# Substitutions in a minibinder against a LuxR family regulator

The target is a LuxR family two-component transcriptional regulator from Actinomycetes.

Target sequence: MSLRVVLADDQALVRAGFRVILGAEPDVEVVGEAGDGLEAVRMVGELRPDVVLMDVQMPGIDGLEATRRILAENGSPPNSTPENGTPENGAGGVPRIVILTTFDREDYLFEALQAGASGFLLKNAAPEDLVESVRVVARGDALLSPEVTRRVIARFAEPAAAPVPQHRPDELTEREYEVLVMLGRGASNGEIARRLVVSEATVKTHVSRVLAKLGLRDRTHAVVFAYENGIVAPGMA

Starting binder: MDFDEDDELEIIEFLLMKLIKYYPTNPNFGIDKFEDFLEMMAKNPELKEFLKEQLEYFEKNGDDPRYKEIVEKLKKFLKKHQ

Here is the predicted structure of the unmutated complex.
């Protein structure tokens, strides 16, 4: 089945360029386009896409506010995905939102994550990264393009100002905790599978259990949880 | 603050350059959608001038055979939409 994508960007030429890139992929379909944040909110409710590519700087409400509204309005209980990850026809859950922005400061990244975005990408990213980001967030995997992920790790290596007592969640088994640590470091299911010497299906099950046990919406929020609770150290550099 | 306008043009310019580079690497690349993108660019005089500048650059400096086909399509497009 095709991944159904909505493009939300006030620049028609940007949307046209993304249509060229995404239209070259047989597993991706652009099902709608919005030129402002309010239109994006309405369109997502009507079309129920798998992924929204959401520009931040739009007239009216911005993409961060649109993201918050979409998640609030479409966050009804999803069909169960914890069992085996079987996809469901139509709206199986909350759409995954990838925030797109220009060469702006890293504060949009944290605001995007706090708004509930599943990913973050620069508009000048390579076409391959745009396509891969759509596929990755649709299957619940890594939240950022590889380029942005490396920049985030490098740029946000500063210690958090407030020392929060480190907390290891008691709800998790040792294996689930290992998965959470790797999620917090941005590892994909494939990378986790290789490191733990298990199948990707097994990793997917562990990720689902971690999310469910911790009450986390998606993989992106597991990353946030890991940093906020001191489970992963900020920065190796 | 005018960074949005400068950012808008720069983004479109990057998209053109990325699409040109992407074209020879993807057999499913939709030339019709690329031509639609070019037609939208040509409606903006500044972007149309950028298209002409890129064509001139490729004519003087670009002999990479991977891009020859898309450069020829750009030439035909610009002649058609003078």
């Amino acid at each position: 089945m095709s991944l159904r994508v909505v493009l939300a960007d006030d620049q028609a030429l940007v949307r046209a360029g993304f249509r060229v890139i995404l239209g070259a992929e047989p597993d991706v379909e652009v099902v709608g386009e919005a030129g402002d944040g309010l239109e994006a909110v309405r369109m997502v409710g009507e079309l129920r896409p798998d992924v929204v590519l959401m520009d931040v700087q739009m007239p009216g409400i911005d993409g961060l506010e649109a993201t918050r509204r979409i998640l609030a309005e479409n966050g009804s209980p999803p069909n169960s995905t914890p069992e085996n990850g079987t996809p469901e026809n139509g709206a199986g859950g909350v759409p995954r939102i990838v925030i797109l922005t220009t060469f702006d400061r890293e504060d949009y990244l944290f605001e995007a994550l706090q708004a509930g975005a599943s990913g973050f990408l620069l508009k000048n990213a390579a076409p391959e990264d745009l396509v891969e980001s759509v596929r990755v967030v649709a299957r619940g995997d890594a939240l950022l393009s590889p380029e942005v992920t490396r920049r985030v790790i490098a740029r946000f290596a500063e210690p958090a100002a407030a020392p929060v007592p480190q907390h290891r969640p008691d709800e998790l088994t040792e294996r689930e905790y290992e998965v959470l640590v790797m999620l917090g470091r941005g590892a994909s299911n494939g990378e986790i599978a290789r490191r733990l010497v298990v199948s990707e299906a097994t990793v997917k099950t562990h990720v689902s259990r971690v999310l469910a046990k911790l009450g986390l919406r998606d993989r992106t929020h597991a990353v946030v949880f890991a940093y906020e609770n001191g489970i992963v150290a900020p920065g190796m550099a | 603050m005018d960074f949005d306008e400068d950012d808008e043009l720069e983004i479109i310019e990057f998209l053109l350059m990325k699409l040109i580079k992407y074209y020879p690497t993807n057999p499913n690349f939709g030339i019709d959608k690329f031509e639609d993108f070019l037609e939208m660019m040509a409606k903006n005089p500044e972007l149309k001038e950028f298209l002409k500048e890129q064509l001139e650059y490729f004519e003087k400096n670009g002999d990479d055979p991977r891009y020859k086909e898309i450069v020829e399509k750009l030439k035909k497009f610009l002649k058609k939409h003078q």

All structures and binding outcomes described here are computed rather than measured.

## Phe3 to Val

Binder Phe3, in the opening loop, rests against target Gln57. Its substitution by valine is computed to be favorable and enters the working design. Valine only grazes target Gln57 and Thr102, so the contacts do not explain the gain.

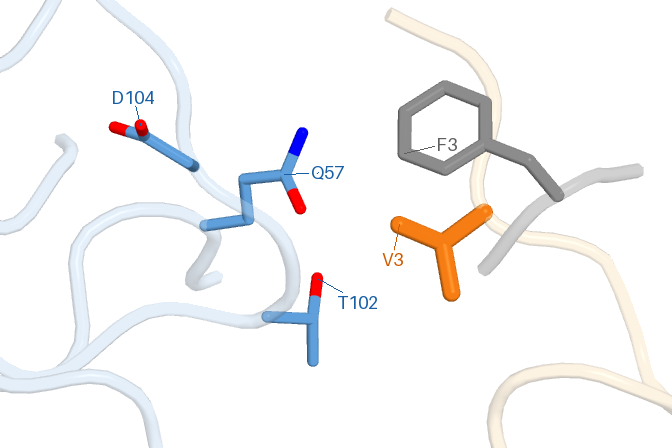
Phe3 (gray) to Val (orange), with target Gln57, Thr102 and Asp104 (blue). The close-ups each come from a single predicted structure, whose polar contacts are dashed; only those that persist from model to model count as bonds in the text.

## Thr25 to Lys

Binder Thr25, ending helix 1, brushes target Glu128. Lysine brings a large predicted loss and is discarded. No reliable pose emerges, leaving the cause unclear.

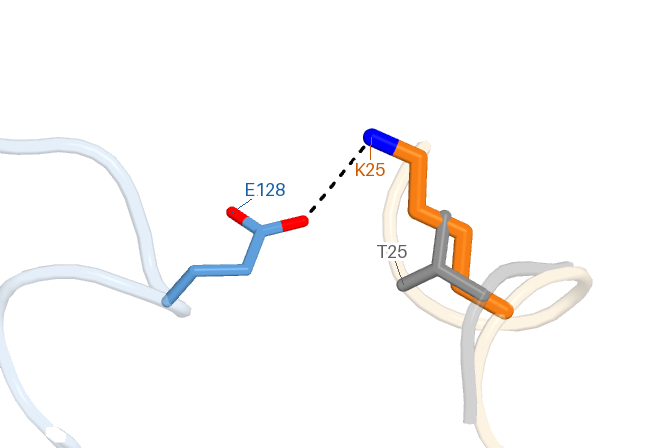
Thr25 to Lys, with target Glu128.

## Ile11 to Leu and Phe29 to Met

Binder Ile11 in helix 1 contacts target Thr102, while loop residue Phe29 covers target Val20. Substituting both is computed to be strongly unfavorable, and the working design stands. The binder cannot be placed confidently, and neither substitution can be blamed alone.

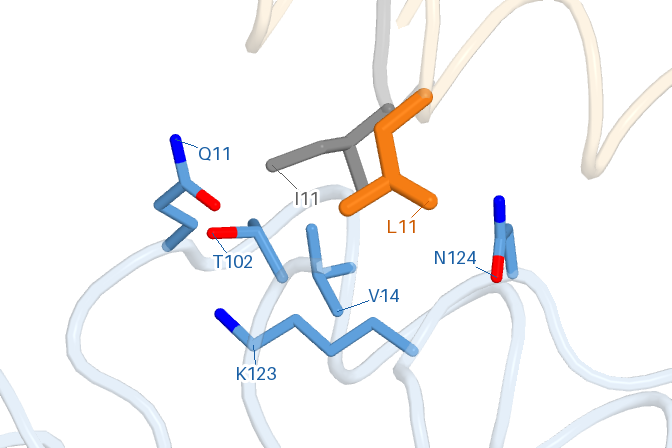
Ile11 to Leu, with target Val14, Thr102 and Lys123.

## Asn28 to Gln and Gly30 to Asn

In the binder loop after helix 1, Asn28 meets target Ala24 and Gly30 skims target Val20. The trial ends in a large predicted loss and is rejected. No dependable pose results; perhaps this loop needs glycine's flexibility or cannot house larger residues.

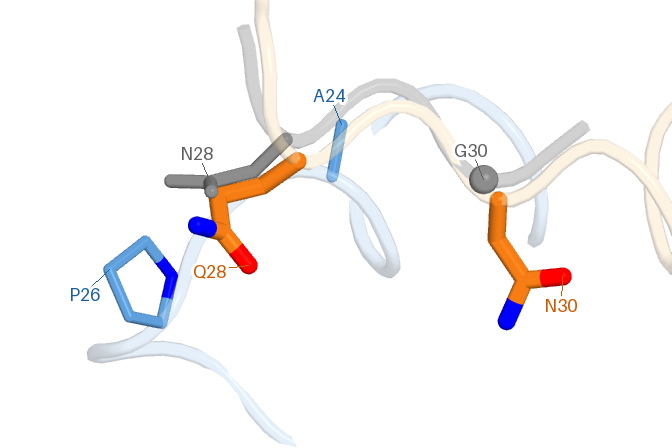
Asn28 to Gln and Gly30 to Asn, with target Ala24 and Pro26.

## Leu15 to Lys

Binder Leu15, midway along helix 1, lies against target Val14 and Phe18. Lysine is computed to be highly unfavorable, so leucine stays. The binding mode becomes uncertain, plausibly because burying a charge against nonpolar residues is costly.

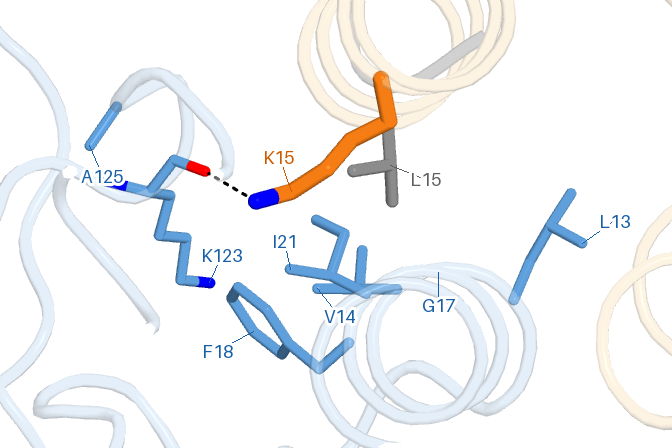
Leu15 to Lys, with target Val14, Gly17 and Phe18.

## Ile11 to Leu and Phe77 to Val

Binder Ile11 touches target Thr102, whereas Phe77 in binder helix 4 makes no lasting target contact. Together the substitutions yield a large predicted gain, and both are kept.

Leucine now meets target Val14 and Lys123, while binder Leu15, Lys33 and Phe34 lose contact with target Val14, Arg19 and Val20, respectively. Leucine's different branching may reseat the helix, or valine may alter the binder's own packing; the trial cannot separate them.

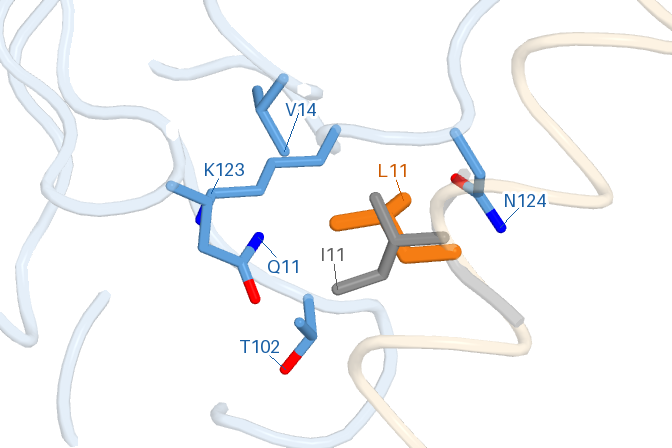
Ile11 to Leu, with target Val14, Thr102 and Lys123.

## Leu19 to Ala and Met40 to Leu

Binder Leu19 in helix 1 contacts target Val20 and Ile21; binder Met40 in helix 2 spans target Ala12, Leu13 and Ala16. A large predicted loss rules out the pair.

Alanine scarcely reaches target Val20, and the new leucine retains only target Leu13. Binder Tyr22 loses packing, and binder Asp7 approaches the like-charged target Asp104. Reduced nonpolar coverage probably outweighs a new hydrogen bond from binder Asn26 to the target's Ala24 backbone.

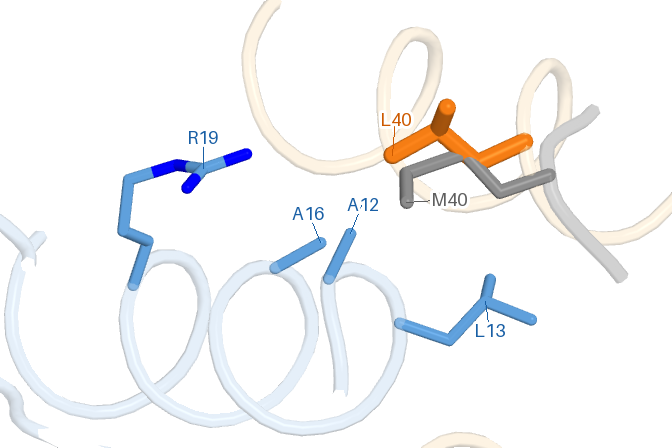
Met40 to Leu, with target Ala12, Leu13 and Ala16.

## Met1 to Ser, Lys18 to Asn and Ile31 to Leu

Binder Lys18 in helix 1 leans on target Pro127; the binder's terminal Met1 and helix 2 residue Ile31 lack persistent target contacts. The combination is computed to be favorable and joins the working design. Asparagine still meets target Pro127, serine grazes target Asp10 and Gln57, and leucine stays off the interface. These contacts single out no cause.

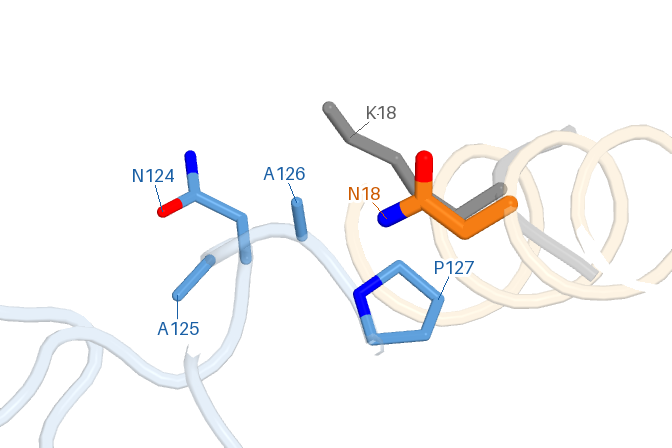
Lys18 to Asn, with target Asn124 through Pro127.

## Glu8 to Gln

Binder Glu8, early in helix 1, contacts target Gln11. Glutamine is computed to be roughly neutral and is not adopted. It preserves that contact, and binder Ser1 gains a backbone hydrogen bond to target Asp10. The negative charge appears dispensable.

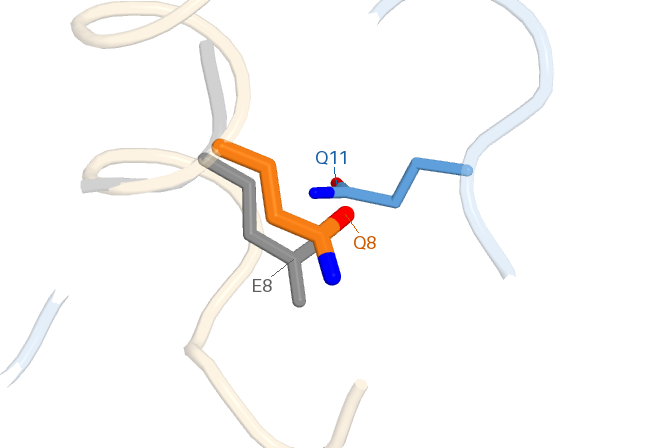
Glu8 to Gln, with target Gln11.

## Phe29 to Glu and Met40 to Leu

Binder Phe29 covers target Val20, and binder Met40 covers target Ala12, Leu13 and Ala16. The predicted loss is large, so both remain. Glutamate only skims target Ala24 and Pro26, leucine again holds just target Leu13, and binder Asn26 and Asn28 lose their contacts with target Glu25 and Ala24. Uncovering two nonpolar patches is the likely cost.

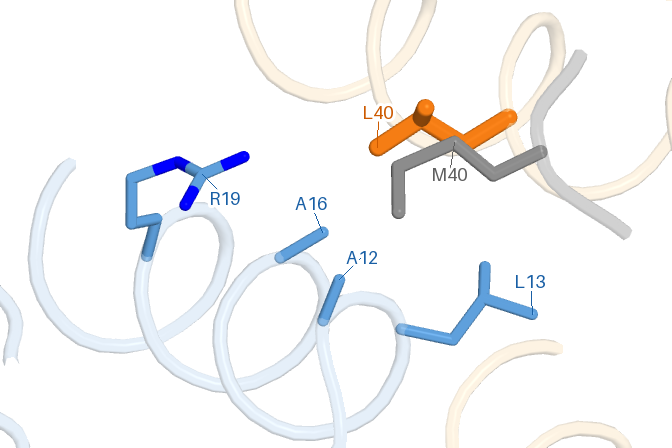
Met40 to Leu, with target Ala12, Leu13 and Ala16.

## Glu13 to Lys and Thr25 to Lys

In binder helix 1, Glu13 has no stable target partner and Thr25 lightly touches target Glu128. Predicted binding is essentially unchanged by the pair, which is set aside. Binder Lys25 forms a salt bridge with target Glu128, perhaps offset by the cost of shedding water. Its earlier loss seems to depend on the surrounding sequence.

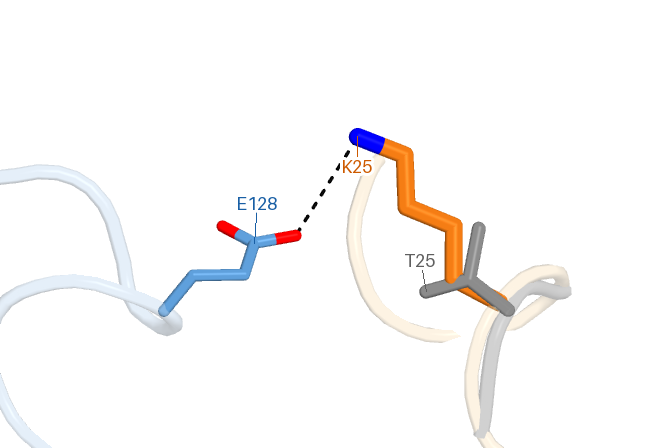
Thr25 to Lys, with target Glu128.

## Tyr22 to Leu and Phe29 to Trp

Binder Tyr22 in helix 1 nestles among target Ile21, Pro127 and Glu128 and hydrogen-bonds to target Glu25; binder Phe29 contacts target Val20. The trial is computed to be strongly unfavorable and is dropped.

Leucine keeps only target Pro127. Tryptophan reaches target Val20 and Ala24, but binder Asn26 loses its hydrogen bond and Asn28 its packing. Removing tyrosine's ring and hydroxyl may contribute, as may crowding the loop.

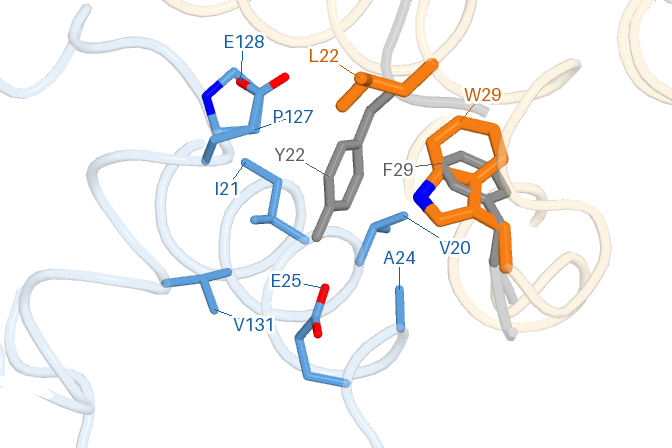
Tyr22 to Leu and Phe29 to Trp, with target Val20, Ile21, Glu25 and Pro127.

## Glu8 to Gln, Phe29 to Met and Lys33 to Leu

Binder Glu8 meets target Gln11, while binder Phe29 and Lys33, the latter in helix 2, share target Val20. The result is a predicted loss, and none is kept. Those contacts survive and methionine adds target Ala24, but binder Asn26 loses its bond to target Glu25. Since glutamine alone is neutral, the other substitutions are likelier causes.

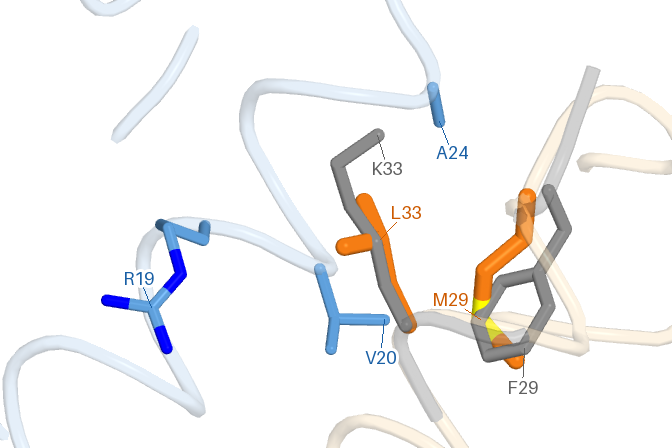
Phe29 to Met and Lys33 to Leu, with target Arg19, Val20 and Ala24.

## Val3 to Ala, Glu8 to Lys and Leu15 to Ala

Binder Val3 grazes target Gln57, binder Glu8 contacts target Gln11, and binder Leu15 now lies on target Gly17 and Phe18. The set brings a large predicted loss and is discarded. No credible pose remains. Shrinking the central leucine is a plausible cause, though not isolated here.

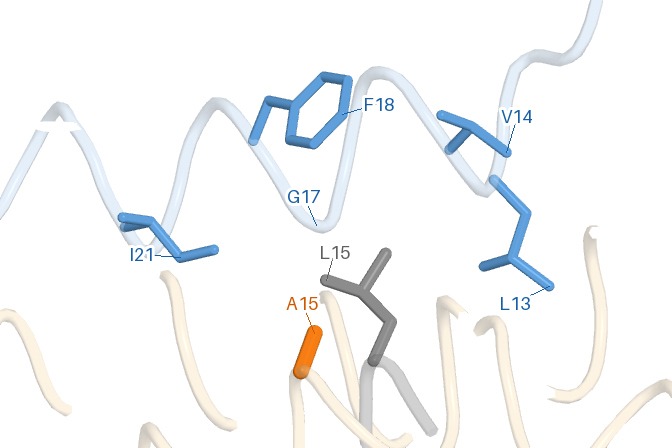
Leu15 to Ala, with target Val14, Gly17 and Phe18.

## Glu8 to Arg, Tyr22 to Thr and Leu47 to Phe

Binder Glu8 contacts target Gln11, binder Tyr22 bridges target Ile21, Glu25, Pro127 and Glu128, and Leu47 in binder helix 3 brushes target Leu13. The trial is computed to be highly unfavorable, leaving the working design intact.

Arginine merely skims target Gln11 and Gln57, threonine hardly reaches target Pro127, and binder Asn26 loses its hydrogen bond. New packing of binder Phe47 and Met41 against target Leu13 apparently cannot compensate.

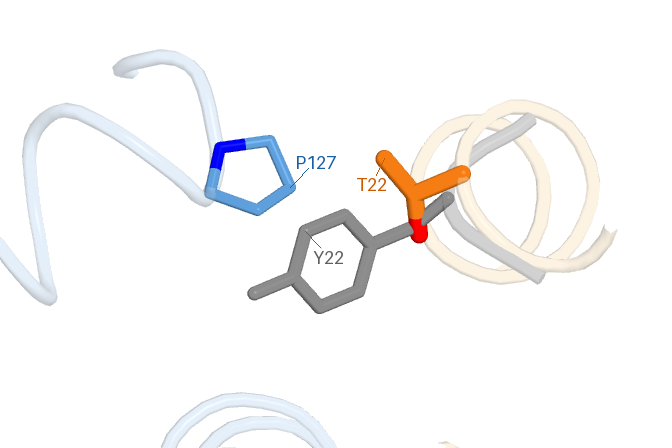
Tyr22 to Thr, with target Pro127 and the old binder overlaid on the new pose.

## Glu8 to Gln and Asn26 to Lys

Binder Glu8 touches target Gln11, and binder loop residue Asn26 hydrogen-bonds to target Glu25. The pair gives no clear predicted gain or loss and is not retained. Glutamine keeps its contact, while lysine lies along target Ala24 and Glu25, forming a salt bridge with the latter. One polar interaction seems to replace another.

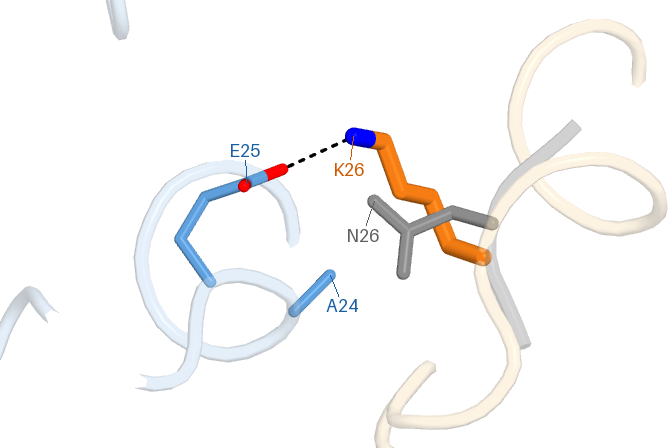
Asn26 to Lys, with target Ala24 and Glu25.

## Glu8 to Leu and Phe29 to Thr

Binder Glu8 and Phe29 contact target Gln11 and Val20, respectively. A large predicted loss follows their substitution, and both are restored. Leucine keeps target Gln11, but threonine only brushes target Gly23 and Ala24, and binder Tyr22 and Asn28 lose packing. Binder Phe34 reaches target Val20, apparently without making up for the missing ring.

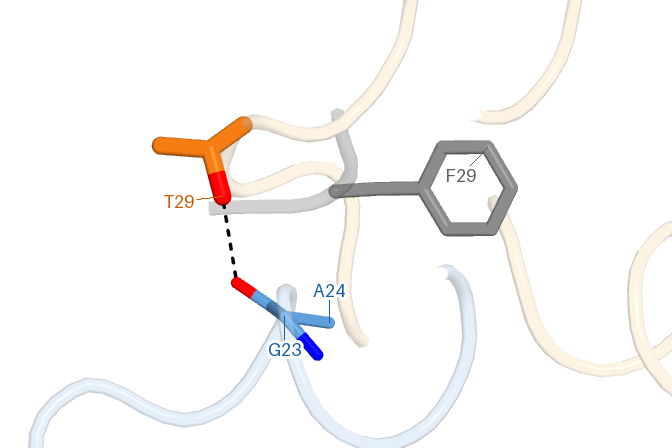
Phe29 to Thr, with target Gly23 and Ala24 and the old binder overlaid on the new pose.

## Leu19 to Ile

Binder Leu19 sits against target Val20 and Ile21. Isoleucine is computed to be about neutral, so leucine stays. It keeps both partners and adds target Gly17, while binder Asn28 leaves target Ala24. Similar nonpolar bulk appears sufficient.

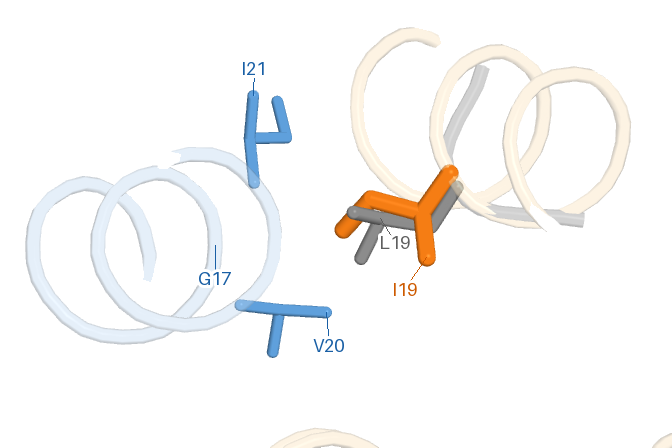
Leu19 to Ile, with target Gly17, Val20 and Ile21.

## The resulting design and the target's preferences

The best design carries Met1 to Ser, Phe3 to Val, Ile11 to Leu, Lys18 to Asn, Ile31 to Leu and Phe77 to Val. It shows a large predicted gain over the start and a confidently modelled interface.

Final binder: SDVDEDDELELIEFLLMNLIKYYPTNPNFGLDKFEDFLEMMAKNPELKEFLKEQLEYFEKNGDDPRYKEIVEKLKKVLKKHQ

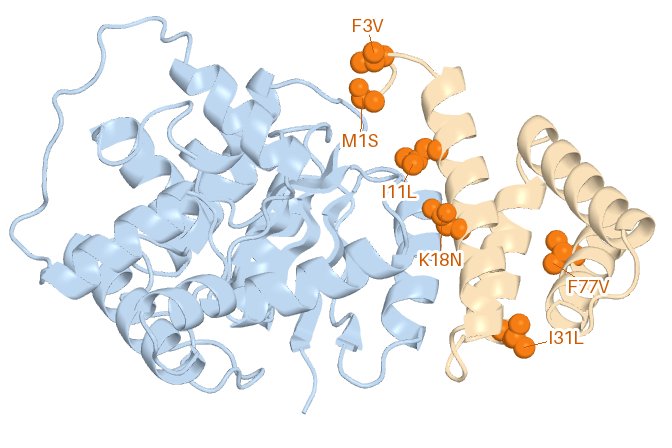
The final complex, with the target pale blue, the binder pale orange and substituted side chains as orange spheres.

The predictions favor nonpolar coverage of the target helix from Ala12 to Ile21. Binder Ile12, Leu15 and Leu19 supply it from helix 1, with isoleucine also acceptable at 19, and binder Phe37 and the long, flexible Met40 supply it from helix 2. Binder Leu11 and Asn18 extend the interface to target Lys123, Asn124 and Pro127, although neither substitution is tested alone.

They also favor keeping binder Tyr22, whose ring and hydroxyl link two target segments, and binder Phe29 and Lys33 against target Val20. Binder position 26 suits a polar partner for target Glu25, and binder position 8 accepts glutamate or glutamine.

New salt bridges bring no predicted advantage in these trials. The predictions disfavor lysine at binder position 15 and, on the evidence of combined substitutions only, smaller residues at 15, 19 or 22, leucine at 40, larger residues at 28 and 30, and every tested replacement of Phe29.